Scientist: The target is a DUF1826 domain-containing protein from Oceanospirillaceae: MAAAELVGSNVYVKSHQSEDNHITGDSPEVLTTIYEEPINLVILQRSLPDEVTSYCQKLVDNNPNFNLRSVLNNQTPTQSLTSLLPNLVGQSAFIEDLALLLDMYSCLFDLGEVGLRLQVLDRAMCPRFHTDKLGCRLVSTYYGQGTEWLGNCGVDRSKLGAGNMGLSDDESGLYPHAASIQQASKGDVVLLKGDGWHGNDGLGAVHRSPALTSGEKRVVVTMDFA

The starting nanobody, numbered sequentially along its chain, is: QVQLVESGGGLVQAGGSLRLSCAASESISSFHSMGWFRQAPGPEREFVATIRLSSDIKYYRNSVKGRFTISRDNAKNTVYLQMNNMKPEDTAVYYCAATKGRSAFLLEKFDYWGQGTQVTVSS

Predicted starting complex, target first:
């Protein structure tokens, strides 16, 4: 399939059984491995520029209930974003990074428009492990804790949703050990292939929002097909 | 036919700098993205840096981020790669590439390629 060829010369052909269906790398081309059929989660590791982190701190301090939801055309994302974000020191650096993520997502999936959500959170938005019904979501954490996830070898999918019999994620048998829980780092770009991806019903990436303690904040962006 | 011509390669000591240029035979504004890939002996070509020509959005391989800078000059139809603080692992043939399709870093989507320029970093 094209995804194996698109990742370039060092990508293994994913025709043999793999215990885990995730890939992590530190160059943007790793994101194309999401097209490999057994892969349902991809992480691009990166560090955020200091100015981006500073803007997010100011956003948390000055706009603790900030919630942006917009559909953006990918032709002029920087201009669109300037009017949508609080005018705080570091805004231009933050917009540059956000525009980079929008361009990554739109190029990866050949999209003219992208559904964007950017939020300051004081609690887990979706605290239970689940899969999305969408095709593929991008998630990145600009401030605070990153998304938690389970690899295929560390999850009993029969315990998702109603299958948990009313028990918490750690009591239902959803995962065998606390060590099974993986967590993305701040700045990481995470692609979450959902159950709505062609041929991926029942195989979506299993993930949740991290629990936040009192006073803890998180700045998170998500992108979806518009 | 589109031609891309690289220049500026050569030998540099570790810690040194080089600047690569890629001159296009047509307006670079006609491309979606242009940039640089490299090939060391053994491994296939790898992404280094690209720029989206409509928006100036720039992509970097993590190992070069902070050391390399991609830029362009539309009047000269040229894209540049400023390579600072070079390391022996940067030794490779560097290729200029361009695409009119929506892509920023997928080697297979780049349709136009230069002939390559050797960059060698001595320790």
């Amino acid at each position: 399939m094209a995804a194996a060829e698109l990742v370039g010369s060092n990508v293994y052909v994913k025709s043999h059984q793999s215990e885990d269906n995730h890939i992590t790398g530190d160059s943007p081309e790793v994101l194309t491995t999401i097209y490999e059929e057994p892969i349902n989660l991809v992480i691009l590791q990166r560090s955020l520029p200091d100015e981006v982190t500073s803007y997010c701190q100011k956003l948390v301090d000055n706009n603790p209930n900030f919630n942006l939801r917009s559909v953006l055309n990918n032709q002029t994302p920087t201009q669109s974003l300037t009017s949508l974000l609080p005018n705080l020191v570091g805004q231009s650096a933050f917009i540059e990074d956000l525009a980079l993520l929008l361009d990554m997502y739109s190029c990866l999936f050949d999209l003219g428009e992208v559904g964007l959500r950017l939020q300051v959170l004081d609690r887990a938005m979706c605290p239970r492990f689940h899969t999305d019904k969408l095709g593929c979501r991008l998630v990145s954490t600009y401030y605070g804790q990153g998304t938690e996830w389970l690899g295929n070898c560390g999850v009993d999918r029969s315990k998702l949703g109603a299958g948990n019999m009313g028990l918490s994620d750690d009591e239902s048998g959803l995962y065998p050990h606390a060590a099974s829980i993986q967590q993305a780092s701040k700045g990481d770009v995470v692609l979450l292939k959902g159950d709505g991806w062609h041929g991926n019903d029942g195989l979506g990436a299993v993930h949740r929002s991290p629990a936040l303690t009192s006073g803890e904040k998180r700045v998170v962006v998500t992108m979806d097909f518009a | 036919q589109v031609q891309l011509v690289e220049s500026g390669g050569g030998l540099v000591q570790a810690g040194g700098s080089l600047r690569l240029s890629c001159a296009a035979s047509e307006s670079i504004s006609s491309f979606h993205s242009m940039g640089w890939f490299r090939q060391a002996p053994g491994p296939e070509r790898e992404f280094v840096a690209t720029i989206r020509l409509s928006s100036d959005i720039k992509y970097y391989r993590n190992s070069v981020k902070g050391r390399f800078t991609i830029s362009r000059d539309n009047a000269k139809n040229t894209v540049y790669l400023q390579m600072n603080n070079m390391k022996p692992e940067d030794t490779a043939v560097y290729y200029c590439a361009a695409t009119k399709g929506r892509s920023a870093f997928l080697l297979e989507k780049f349709d136009y390629w230069g002939q390559g320029t050797q960059v060698t970093v001595s320790s």

Colleague: All structures and binding changes here are computed predictions, with no measurement to confirm them.

Scientist: In the binder's CDR2, Ile57 rests against the target's helical Ala99 and Asp103. Does Ile57 to Val improve predicted binding?

Colleague: No, it is a large regression. No reliable bound arrangement emerges. Valine is one carbon shorter, so it may fail to reach the helix snugly.

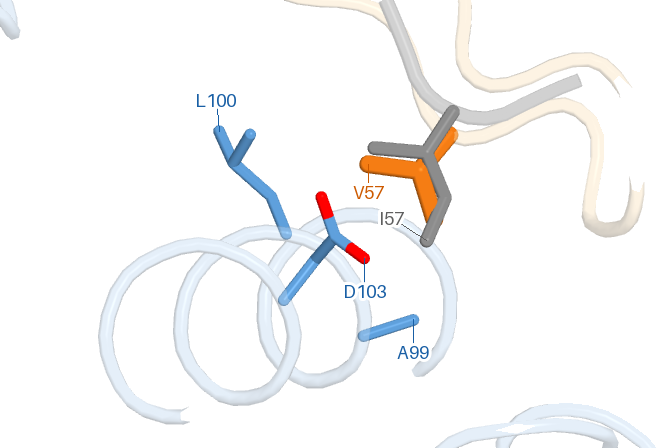
Ile57 to Val beside target Ala99, Leu100 and Asp103, with the old side chain gray, the new one orange and target residues blue. Each close-up shows one of several predicted models, with close polar atoms joined by dashes; the text follows the consensus of the predictions, so the two can differ.

Scientist: Phe105 in CDR3 lies against target Pro28 and Glu29. Is complex formation predicted to be favoured or disfavoured by Phe105 to Arg?

Colleague: Disfavoured. The binder shifts, and the arginine only grazes target Thr32, Tyr35 and Cys107, while binder Leu106 loses its contact with Thr32. A flexible, charged chain probably cannot reproduce the ring's packing.

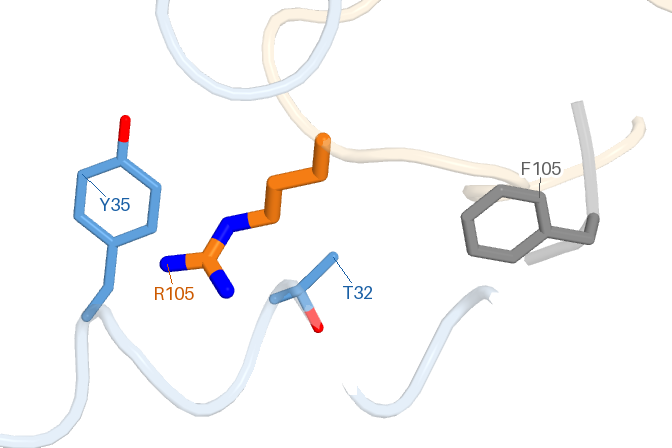
Phe105 to Arg near target Thr32 and Tyr35, with the old binder overlaid on the new pose.

Scientist: I only have budget for variants expected to bind better. Does Ile57 to Phe, at that contact with target Ala99 and Asp103, qualify?

Colleague: It doesn't; predicted binding drops sharply. The binder finds no convincing placement. With both a smaller and a larger hydrophobic residue failing, the site seems to need isoleucine's particular shape.

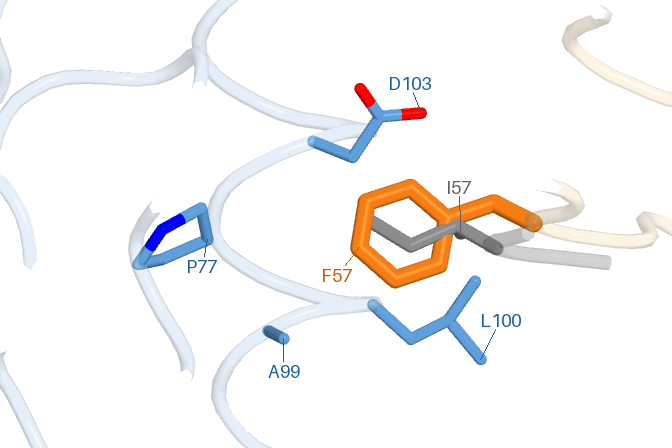
Ile57 to Phe with target Pro77, Ala99, Leu100 and Asp103.

Scientist: What is the expected affinity change for Phe105 to Tyr, on the ring that meets target Pro28 and Glu29?

Colleague: A large decrease. The complex is too uncertain to assign contacts. Tyrosine adds only a hydroxyl, which may lack room or a hydrogen-bonding partner there.

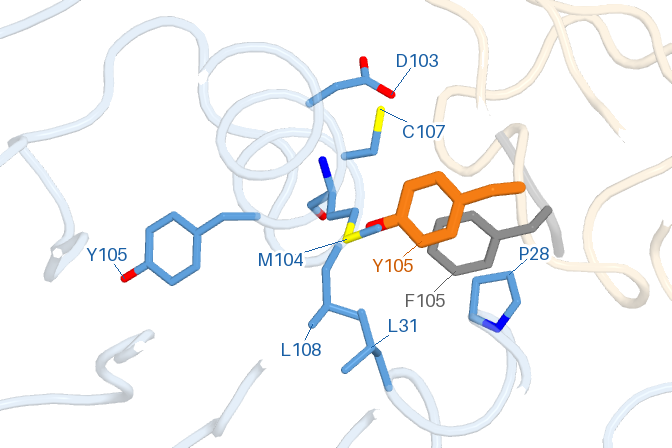
Phe105 to Tyr with target residues including Pro28, Leu31, Met104 and Leu108.

Scientist: Phe105 to Lys replaces that same ring. Is it a predicted improvement or a regression over the parent sequence?

Colleague: Neither; it performs on par, and the parent sequence stays. The binder sits differently, with lysine just brushing target Cys107. The new arrangement may compensate for the missing ring, but the contacts don't explain why lysine fares better than arginine.

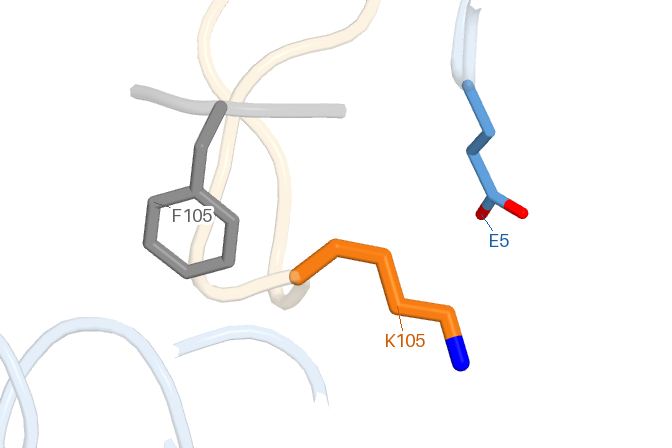
Phe105 to Lys near target Glu5, with the old binder overlaid on the new pose.

Scientist: Lys58 in CDR2 only skims target Leu100. Does Lys58 to Arg improve modelled binding?

Colleague: No; it is neither better nor worse, so lysine stays. Arginine makes the same glancing contact, and keeping the charge at a peripheral position probably changes little.

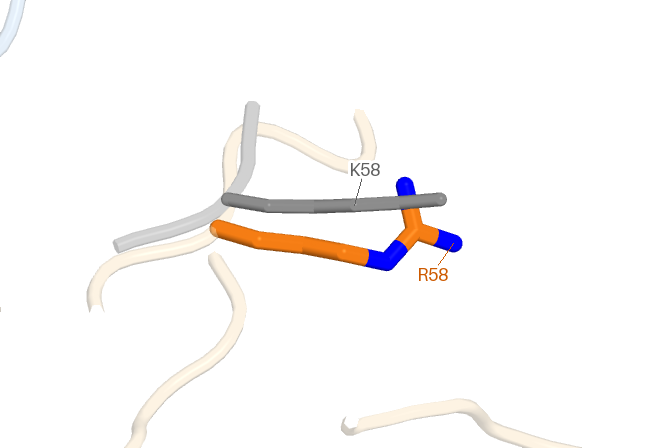
Lys58 to Arg, with no target residue close enough to draw.

Scientist: Glu108 in CDR3 has no consistent contact with the target. Do the predictions favour or disfavour complex formation with Glu108 to Leu?

Colleague: They disfavour it. Leucine meets target Glu29, but the binder shifts and its Tyr59 loses hydrogen bonds to target Asp103 and the Met104 backbone. That loss probably outweighs the added packing.

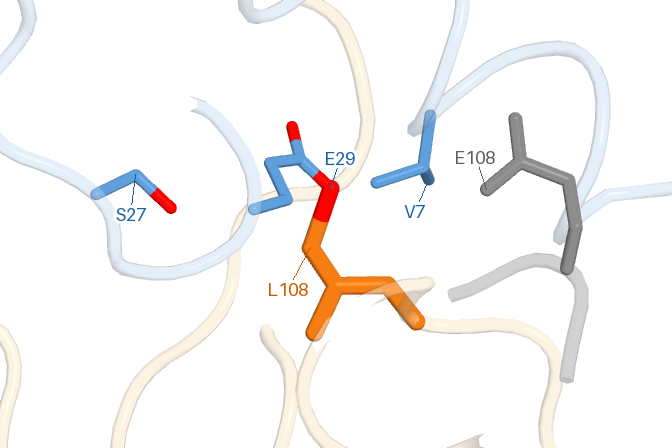
Glu108 to Leu near target Val7, Ser27 and Glu29, with the old binder overlaid on the new pose.

Scientist: Arg52 in CDR2 forms a salt bridge with target Asp103. Does Arg52 to Gln earn a place in my budget?

Colleague: It doesn't; computed binding falls steeply. The binder adopts another orientation, with glutamine hardly reaching target Glu96. Shorter and neutral, it cannot make the salt bridge, which likely helps position CDR2.

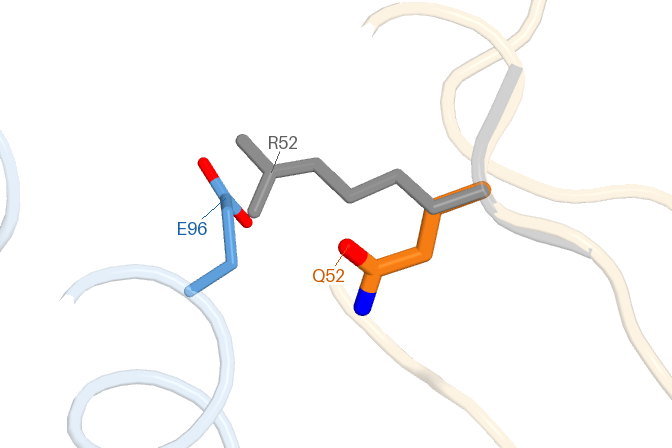
Arg52 to Gln near target Glu96, with the old binder overlaid on the new pose.

Scientist: Arg102 in CDR3 leans on target Cys107 and Asp110, forming a salt bridge with the latter. What affinity change is expected for Arg102 to Leu?

Colleague: None to speak of, so arginine stays. Leucine settles against target Asp110 and Leu111, while binder Arg52 gains a hydrogen bond to the target's Asn74 backbone and binder Ala104 meets Cys107. These gains may offset the lost charge pair.

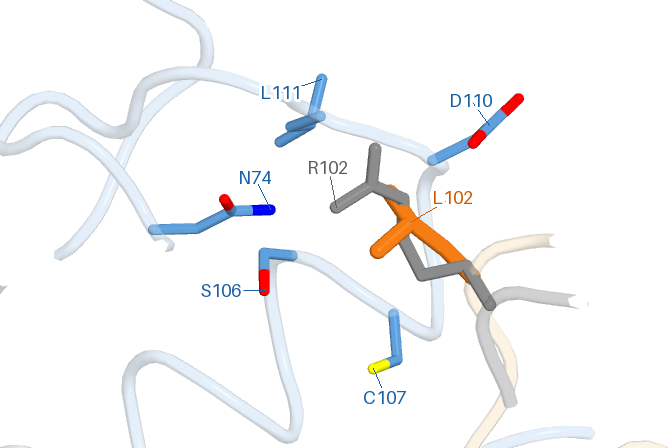
Arg102 to Leu with target Asn74, Ser106, Cys107, Asp110 and Leu111.

Scientist: Back at the binder's Glu108, which lacks a steady partner, is Glu108 to Ile a modelled improvement or a regression?

Colleague: A regression. Isoleucine finds no steady partner either. The binder shifts, bringing its Phe105 onto target Met104 but breaking its Tyr59 hydrogen bond to that residue's backbone. Both hydrophobic swaps suggest that glutamate helps maintain the orientation indirectly.

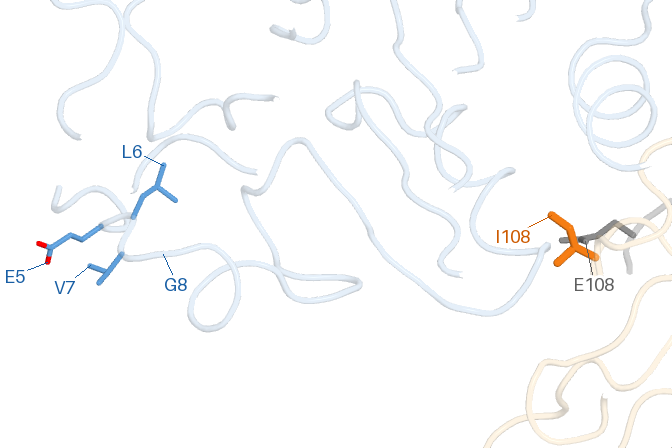
Glu108 to Ile with target Glu5, Leu6, Val7 and Gly8.

Scientist: Tyr59 in CDR2 nestles among target Pro28, Leu100, Asp103 and Met104, hydrogen bonding to Asp103 and the Met104 backbone. Does Tyr59 to Ser improve predicted binding?

Colleague: No, it is a large regression. No dependable complex appears. Serine keeps a hydroxyl, but presumably can neither fill the ring's space nor reach the same partners.

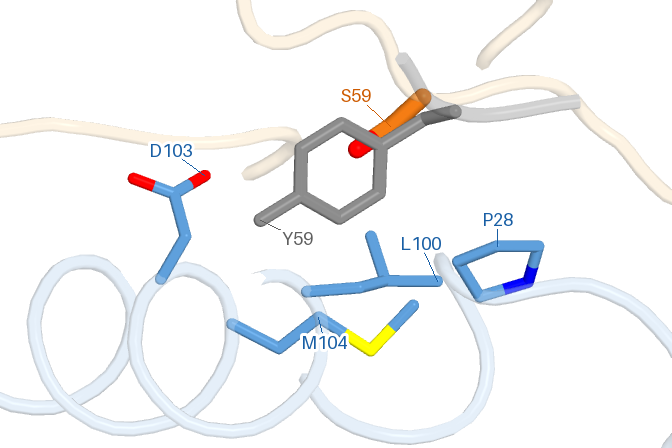
Tyr59 to Ser with target Pro28, Leu100, Asp103 and Met104.

Scientist: Tyr59 to Phe keeps the ring that packs there and removes the hydrogen-bonding hydroxyl. Is modelled complex formation favoured or disfavoured?

Colleague: Strongly disfavoured. Again the placement is unresolved. Together, these two steps suggest that the site needs both the ring and the hydroxyl at its tip.

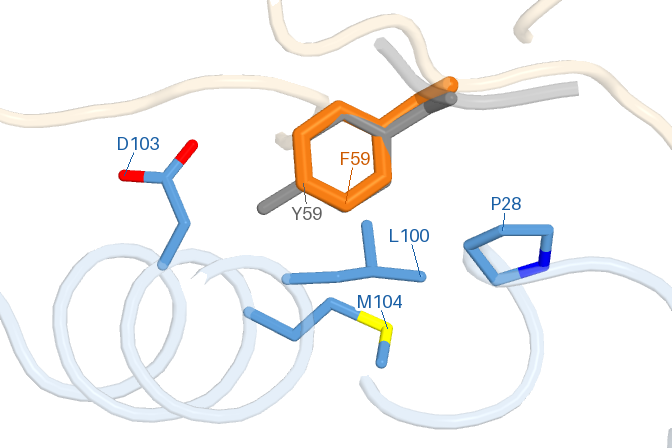
Tyr59 to Phe with target Pro28, Leu100, Asp103 and Met104.

Scientist: Leu106 in CDR3 sits against target Thr32. Does Leu106 to Thr qualify for my budget?

Colleague: It qualifies; predicted binding rises greatly, and this becomes the parent sequence. Threonine keeps the Thr32 contact as the binder shifts. Framework Asn62 gains hydrogen bonds to the target's Asp26 backbone, and binder Arg52 bonds to the target's Asn74 backbone, though binder Phe105 leaves target Glu29. The smaller, more polar side chain may let the wider interface settle better.

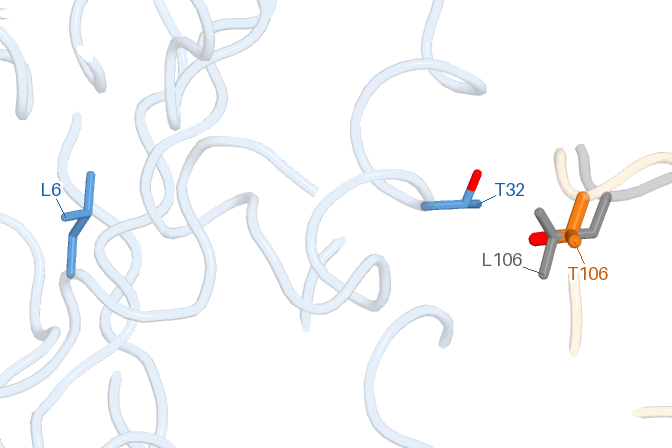
Leu106 to Thr with target Leu6 and Thr32.

Scientist: Binder Arg102 now packs against target Asp110, pairs with its charge and hydrogen bonds to the target's Leu111 backbone. What is the expected affinity change for Arg102 to Tyr?

Colleague: A large decrease. Tyrosine hydrogen bonds to target Asn74 and touches Ser106, Cys107 and Asp110, but binder Asn62 loses its bonds to the target backbone at Asp26 and Gln45. Leucine was tolerated in the earlier parent sequence, so lost charge may not be the whole cause; the rigid ring may also fit poorly.

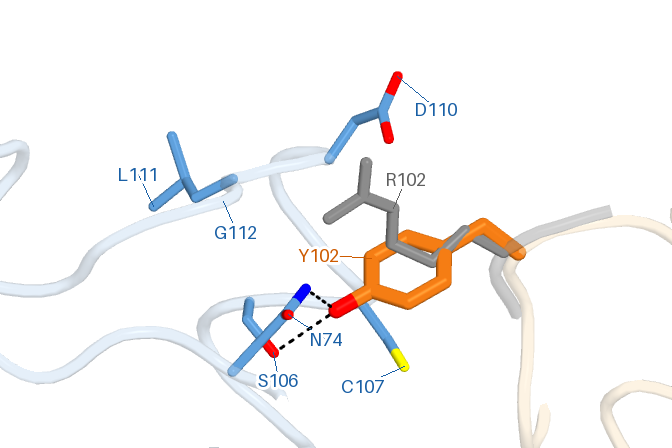
Arg102 to Tyr with target residues including Asn74, Ser106, Cys107 and Asp110.

Scientist: Ala104 in CDR3 lightly brushes target Asp103 and Cys107. Is Ala104 to Pro a predicted improvement or a regression over the parent sequence?

Colleague: An improvement, carried forward alongside Thr106. Proline presses against Cys107. Binder Asn62 trades hydrogen bonds to the target backbone at Asp26 and Gln45 for one at Ser47, and binder Arg52 releases target Asn74. Proline probably adds packing while stiffening the loop.

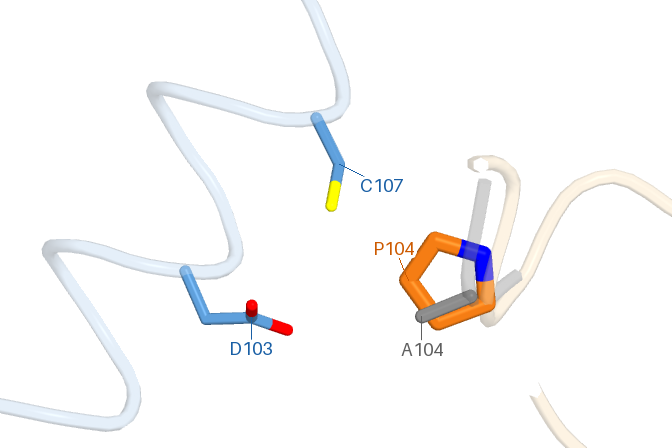
Ala104 to Pro with target Asp103 and Cys107.

Scientist: With proline in place, binder Arg102 lies against target Ser106 and Cys107, hydrogen bonds to Ser106 and the Leu111 backbone, and keeps its Asp110 salt bridge. Does Arg102 to Tyr improve computed binding in this setting?

Colleague: No, it is a large regression. Tyrosine bonds to target Asn74 and rests on Cys107, apparently a poor exchange for arginine's polar network.

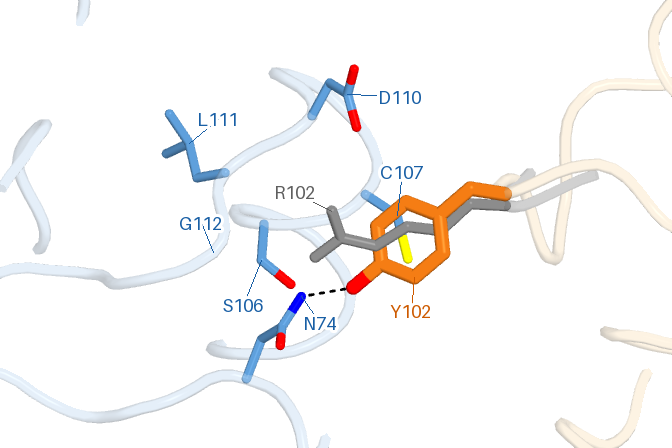
Arg102 to Tyr with target residues including Asn74, Cys107, Asp110 and Leu111.

Scientist: His32 in the binder's CDR1 makes only faint contact with target Cys107. Is complex formation predicted to be favoured or disfavoured by His32 to Asp?

Colleague: Favoured, and the swap is kept. Aspartate has no lasting target contact, while binder Phe105 gains packing against target Leu108. An indirect adjustment of CDR3 is plausible, but the contacts don't establish the cause.

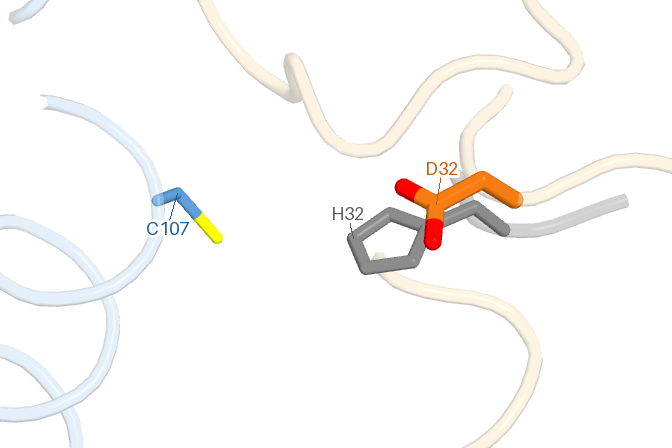
His32 to Asp with target Cys107.

Scientist: Which design comes out best overall?

Colleague: The one combining Leu106 to Thr, Ala104 to Pro and His32 to Asp. It is predicted to bind far better than the start, with a confidently modelled interface. Its sequence is: QVQLVESGGGLVQAGGSLRLSCAASESISSFDSMGWFRQAPGPEREFVATIRLSSDIKYYRNSVKGRFTISRDNAKNTVYLQMNNMKPEDTAVYYCAATKGRSPFTLEKFDYWGQGTQVTVSS

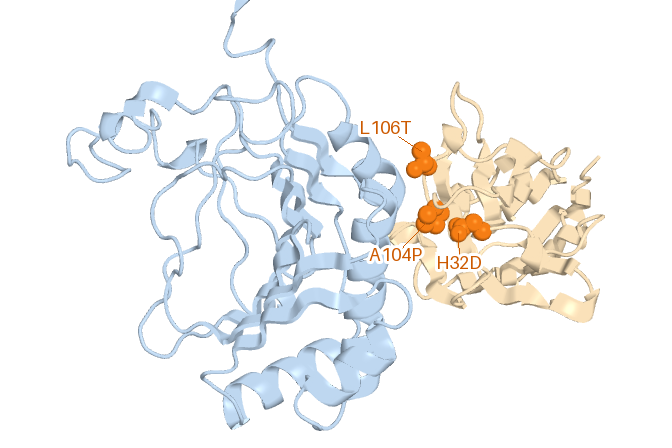
The whole final complex, with the target pale blue, the binder pale orange and side chains that differ from the start as orange spheres.

Scientist: So what does this target want from a binder?

Colleague: The predictions favour a precise CDR2 fit against the target helix bearing Leu100, Asp103 and Met104. That means arginine at binder position 52 for the salt bridge, isoleucine at 57 for shape, and tyrosine at 59 for both packing and hydrogen bonds. Framework Phe47, Arg61 and Asn62 add support around target Asp26 to Pro28.

In CDR3, they favour phenylalanine at 105 in the hydrophobic patch of target Pro28, Leu31, Met104 and Leu108, flanked by proline at 104 and a compact threonine at 106. Arginine at 102 suits target Asp110 and the nearby backbone, although leucine is tolerated in the starting design. Aspartate at binder position 32 seems to help indirectly.

They argue against resizing binder Ile57, neutralising Arg52, trimming Tyr59, placing tyrosine at 102 or 105 or arginine at 105, and making Glu108 hydrophobic, even though it ends up near the like-charged target Glu29. The predicted gains come from keeping the main anchors and adjusting the residues around them.